Fitting a Minibinder to a Probable Molybdenum Cofactor Guanylyltransferase

A protein surface that mixes oily side chains, charged groups and exposed backbone poses a problem of matching: a binder must cover the nonpolar parts without leaving the polar ones short of partners. Here that surface belonged to a probable molybdenum cofactor guanylyltransferase from Thermococcaceae, and the binder was a helical minibinder of 74 residues. All structures and binding outcomes described here were computed predictions, with no measured affinities behind them.

Target sequence: MMGVILAGGKSKRFGEDKLLYRVDGKPLILHTTERLLKARLVEDVLIVTSKERREKFEDLGFSVLVDELLIGPIGGVYISLKEVGDAFVVAGDMPRINPSFVDLIIGTFYKSESLVCVPVWENGYMEPLHAAYSKDFAEVLRKAIEREEYSLNQAIRGVNFCEIEIENLPPEFGESLFNINKKSDLKSAQLLGQNHVLF

Starting binder: MNEEKKQKYRDAFDEYKEDIVEFLDKMSPKFGPAFAAYKLMEYGVPPSLTKDDYLILYDVAEEFYDEYQESKKQ

In the starting model, binder F23, M27, F31 and F35 covered a patch formed by target L104, T108, I164, L169 and P170. The binder's second helix reached target S100 and F173, the following loop ran past target R40, and the third helix lay against target Y110 and K111. Each step altered the best design so far, called the current lead.

The first step was L55W, in the binder's third helix, where leucine rested against target Y110 and K111. Predicted binding was far weaker. No reliable bound arrangement emerged, so the tryptophan's contacts could not be assigned, although its large ring may have been hard to accommodate. Leucine was retained.

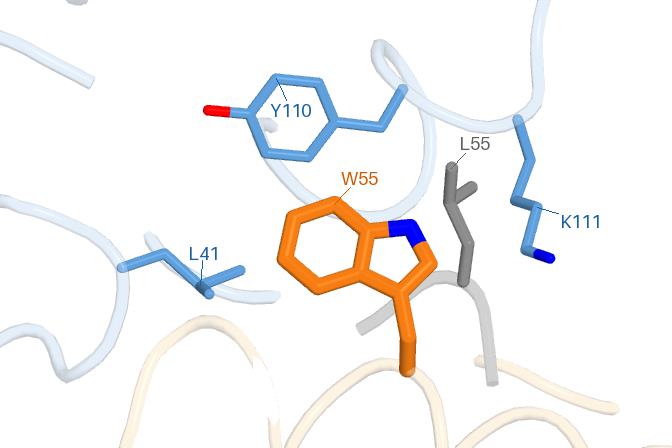
L55W is shown with target L41, Y110 and K111, with the old side chain in gray, the new one in orange and target residues in blue. These views use one predicted model apiece and draw its polar contacts as dashes; the discussion ignores those that don't recur across predictions.

Next came P46K, at a binder loop proline that had a backbone hydrogen bond to target R40. Predicted binding was essentially unchanged. Lysine kept that bond, while binder P47 lost its bond to R40 and binder L49 gained one. These changes may have offset each other, and the starting design remained the current lead.

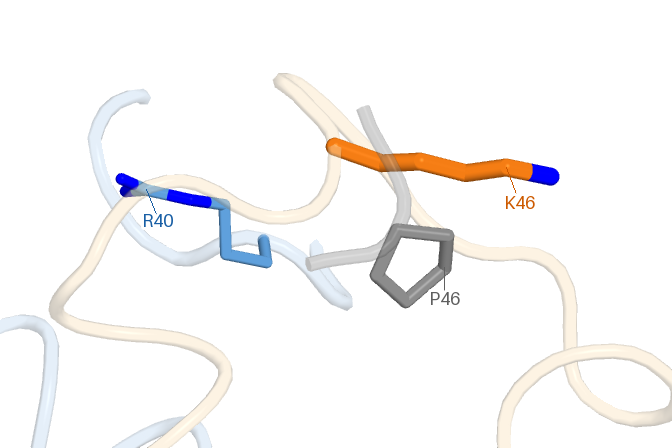
P46K is shown beside target R40.

In the same loop, S48K replaced a serine that only grazed target R40. The replacement was predicted to strengthen binding. Lysine lay along R40 and hydrogen-bonded to the backbone of target L37, A39 and V42, and the backbone bond to R40 again moved from binder P47 to L49. That shift had brought no benefit with P46K, so the gain probably came from the lysine itself, whose long chain can carry a positive hydrogen-bond donor to carbonyls beyond the reach of serine. This design became the current lead.

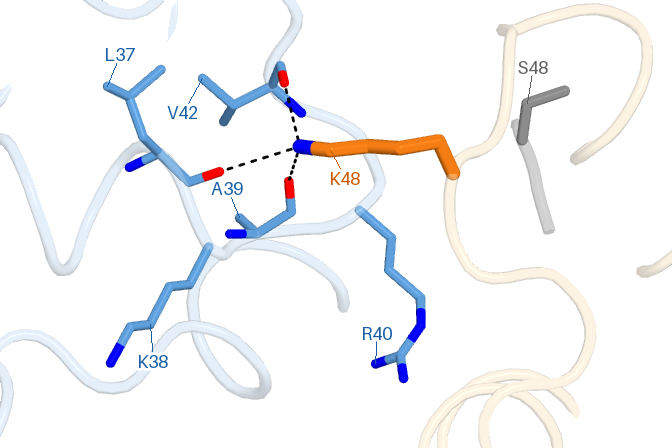
S48K is shown with target L37, K38, A39, R40 and V42.

L49V changed the binder loop leucine whose backbone now bonded to the backbone of target R40. The variant was a poorer predicted binder. Valine preserved the bond and touched target L41. Elsewhere, binder F35 gained contact with target P170 but left L104, and binder F31 left target T108. Valine branches right beside the backbone, which may have constrained the loop and shifted the binder. Leucine stayed.

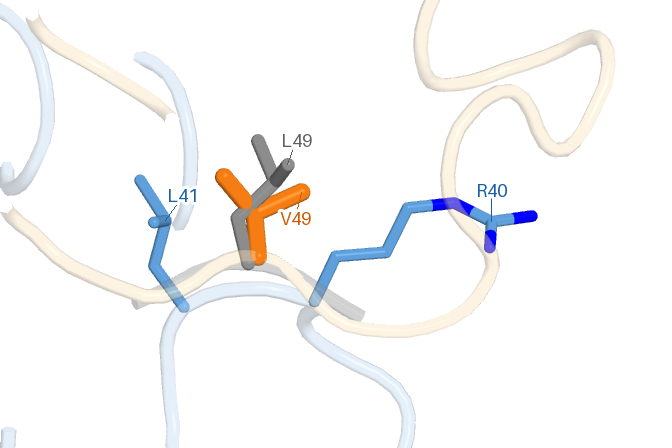
L49V is shown with target R40 and L41.

A34I enlarged an alanine in the binder's second helix that had only marginal contact with target L104 and T108. It made little difference to predicted binding. Isoleucine did settle against T108, but the added packing apparently counted for little, and it was not adopted.

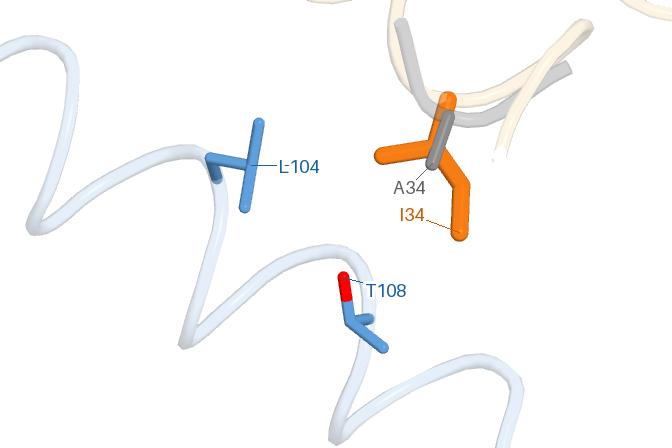
A34I is shown with target L104 and T108.

The following step, P46D, returned to the loop proline with its backbone bond to target R40. Predicted binding was much stronger. Aspartate itself hardly touched R40, but binder M41 gained packing against target L41, and binder E42 gained contact and a hydrogen bond with target S100. The benefit therefore seemed indirect. Aspartate may have favored a loop shape that seated the second helix better, or been drawn to R40 from a distance, though lysine's neutral result argued against charge alone. D46 joined K48 in the current lead.

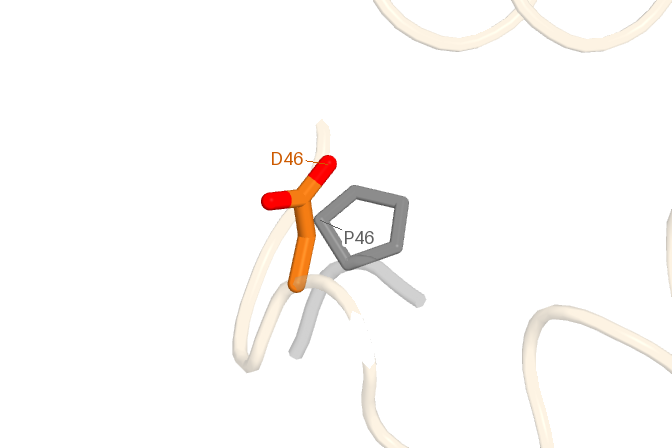
P46D is shown with no target residue near enough to be drawn.

L49I placed an isomer of leucine at the binder position bonded, backbone to backbone, to target R40. It was predicted to impair binding severely. Isoleucine kept the bond and touched target L41, but binder M41 lost its packing on R40 and binder P47 lost the backbone bond it made to R40 in the current lead. Since isoleucine matches leucine in size but branches like valine, shape near the backbone was the likely cause. It was discarded.

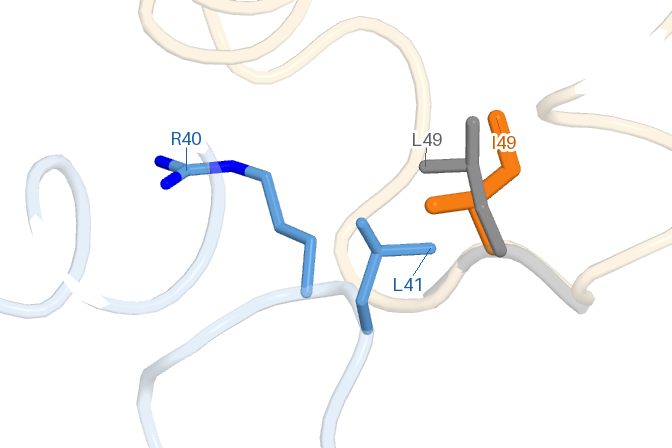
L49I is shown with target R40 and L41.

In the binder's second helix, Y38M replaced a tyrosine lying against target S100, L104 and F173. This design was a better predicted binder. Methionine touched the same residues, while binder F35 gained contact with target P170 and binder E42 gained a backbone hydrogen bond to target R40. A slender, flexible chain may have fitted this largely nonpolar spot more easily than a rigid ring. M38 was carried forward with D46 and K48.

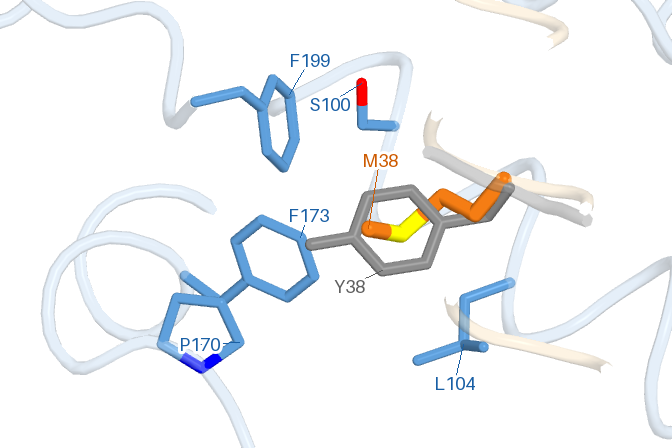
Y38M is shown with target S100, L104, P170, F173 and F199.

E42Q removed the charge from the binder glutamate that touched and hydrogen-bonded to target S100 and had a backbone bond to R40. Predicted binding stayed about level. Glutamine kept the S100 interactions and reached target F199, but the R40 bond disappeared, as did the contact between binder F23 and target P170. A serine hydroxyl can pair with either an acid or an amide, so the charge seemed dispensable. The current lead kept glutamate.

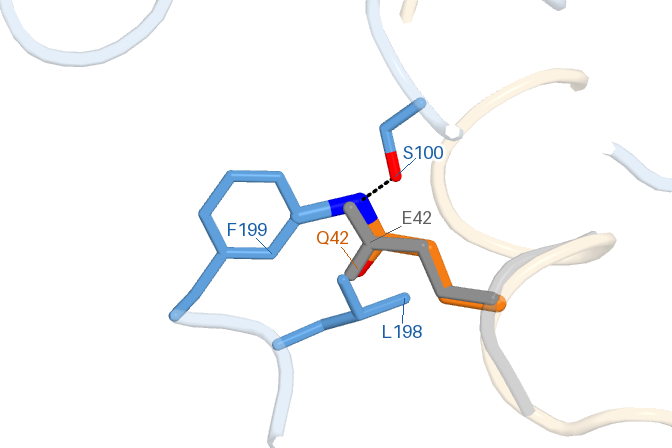
E42Q is shown with target S100, L198 and F199.

In the binder's third helix, Y58H replaced a tyrosine resting on target K111. The variant was a comparable predicted binder. Histidine rested on the same lysine, suggesting that a smaller ring sufficed, and the current lead did not change.

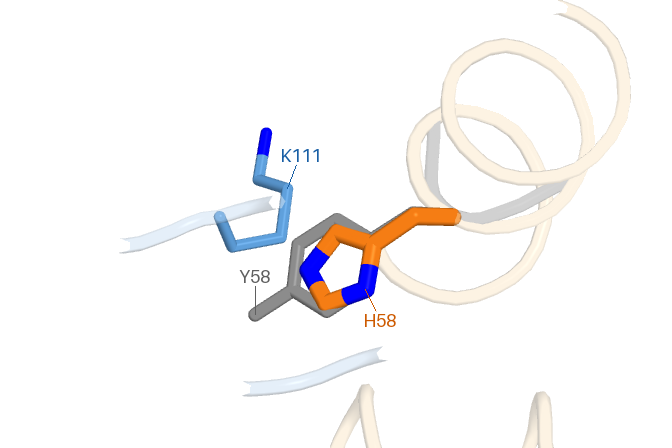
Y58H is shown beside target K111.

L49F put an aromatic ring in place of the loop leucine bonded to the backbone of target R40. Predicted binding scarcely moved. Phenylalanine held that bond and packed against R40, while binder E42 lost its bond to the arginine. Like leucine, phenylalanine has no branch at its first side-chain carbon, which supported the idea that branching mattered more than bulk here. Leucine remained.

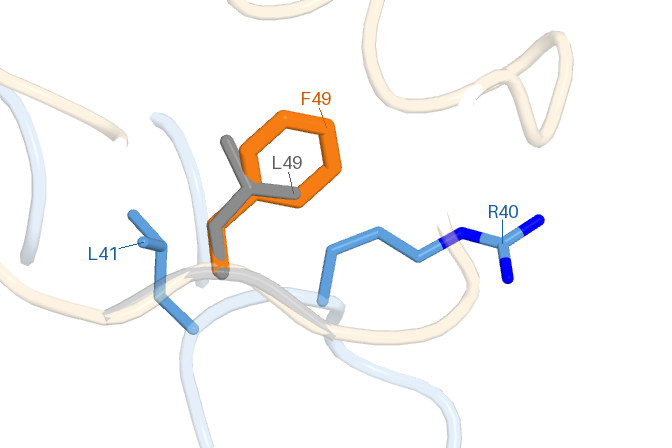
L49F is shown with target R40 and L41.

D46P restored the original proline in place of the binder aspartate that only brushed target R40. The replacement was predicted to weaken binding. Proline was just as peripheral, but binder E42 lost its backbone bond to R40. This again suggested that position 46 acted through the placement of its neighbors, and aspartate was kept.

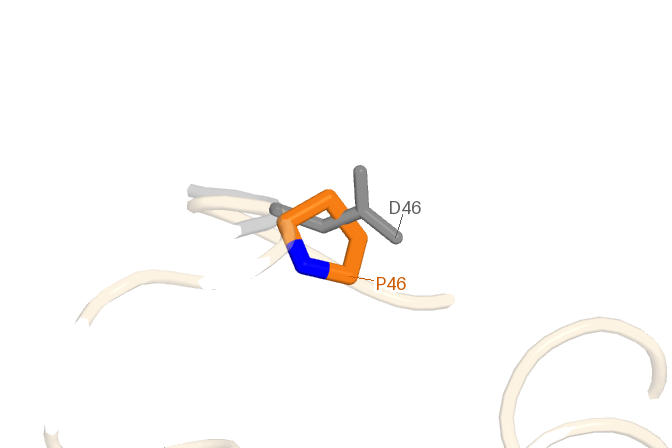
D46P is shown with no target residue within drawing range.

Y54F removed the hydroxyl from a tyrosine in the binder's third helix that lay against target L41, G107 and Y110. Predicted binding was weaker. Phenylalanine touched the same residues, although binder F31 lost target L169 and binder E42 lost its bond to target R40. The hydroxyl had no identified hydrogen bond to the target, so the local contacts did not explain its value. Tyrosine was retained.

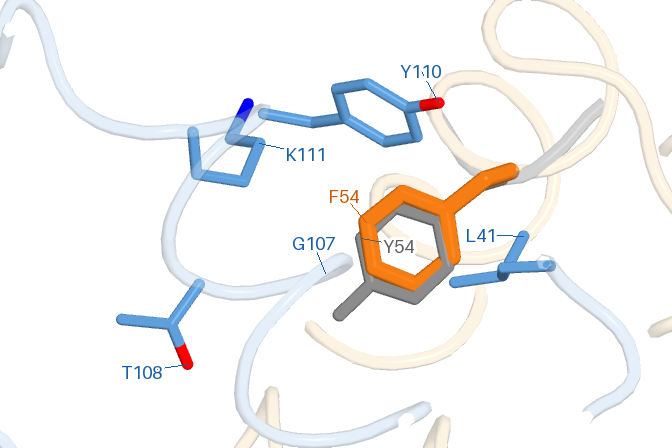
Y54F is shown with target L41, G107, T108, Y110 and K111.

F31Y added a hydroxyl to the binder loop phenylalanine covering target I164 and L169. Predicted binding was much the same. Tyrosine kept that packing and hydrogen-bonded to the backbone of target E165. The bond may only have repaid the cost of taking water away from the hydroxyl, and the replacement was not taken up.

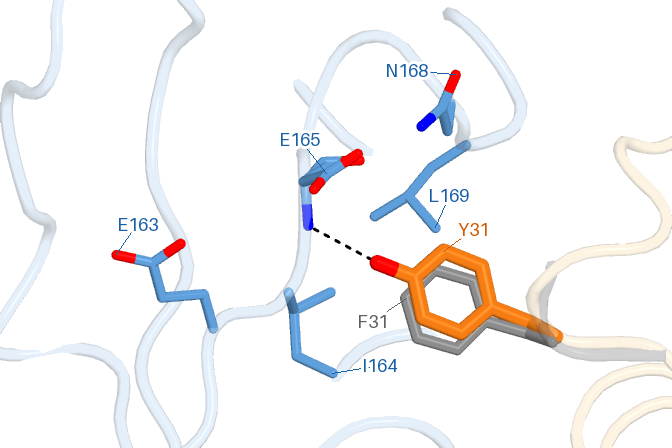
F31Y is shown with target E163, I164, E165, N168 and L169.

M41K introduced a charge into the binder's second helix, where methionine packed against target R40, L41 and D103 and had a backbone bond to R40. The result was a poorer predicted binder. Lysine still touched R40 and bonded to the backbone of target K38, but it left L41 and D103. Binder A37 and V45 gained backbone bonds to R40 and binder F31 reached target L104, yet binder F23 and F35 lost target P170, and F35 also lost L169. The new bonds probably could not make up for the lost nonpolar packing, and methionine stayed.

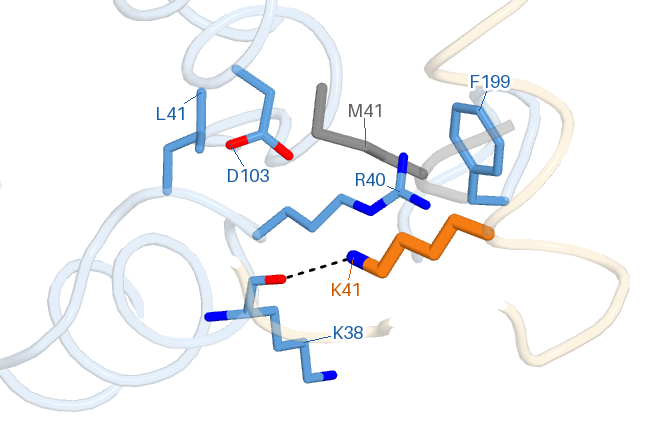
M41K is shown with target K38, R40, L41, D103 and F199.

The best design overall carried Y38M, P46D and S48K. It was a far better predicted binder than the starting design, and its interface was modelled with confidence.

Final binder: MNEEKKQKYRDAFDEYKEDIVEFLDKMSPKFGPAFAAMKLMEYGVDPKLTKDDYLILYDVAEEFYDEYQESKKQ

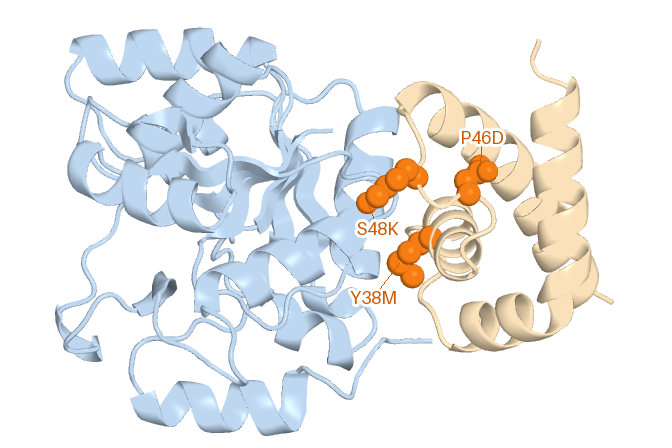
The final complex is shown with the target in pale blue, the binder in pale orange and the side chains that differ from the start as orange spheres.

Taken together, the predictions favored nonpolar cover over target L104, I164, L169, P170 and F173, supplied by binder F23, M27, F31 and F35 and a flexible methionine at 38. Around target R40 and L41, they favored methionine at binder position 41, aspartate at 46, a lysine at 48 reaching the target backbone, and leucine or phenylalanine at 49. Binder position 42 accepted an acid or an amide facing target S100. Along target Y110 and K111, tyrosine was preferred at binder position 54, and either ring tested served at 58. The predictions disfavored valine or isoleucine at 49, tryptophan at 55, lysine at 41, phenylalanine at 54 and a return to proline at 46, while an added contact at 31 or 34 brought no clear gain.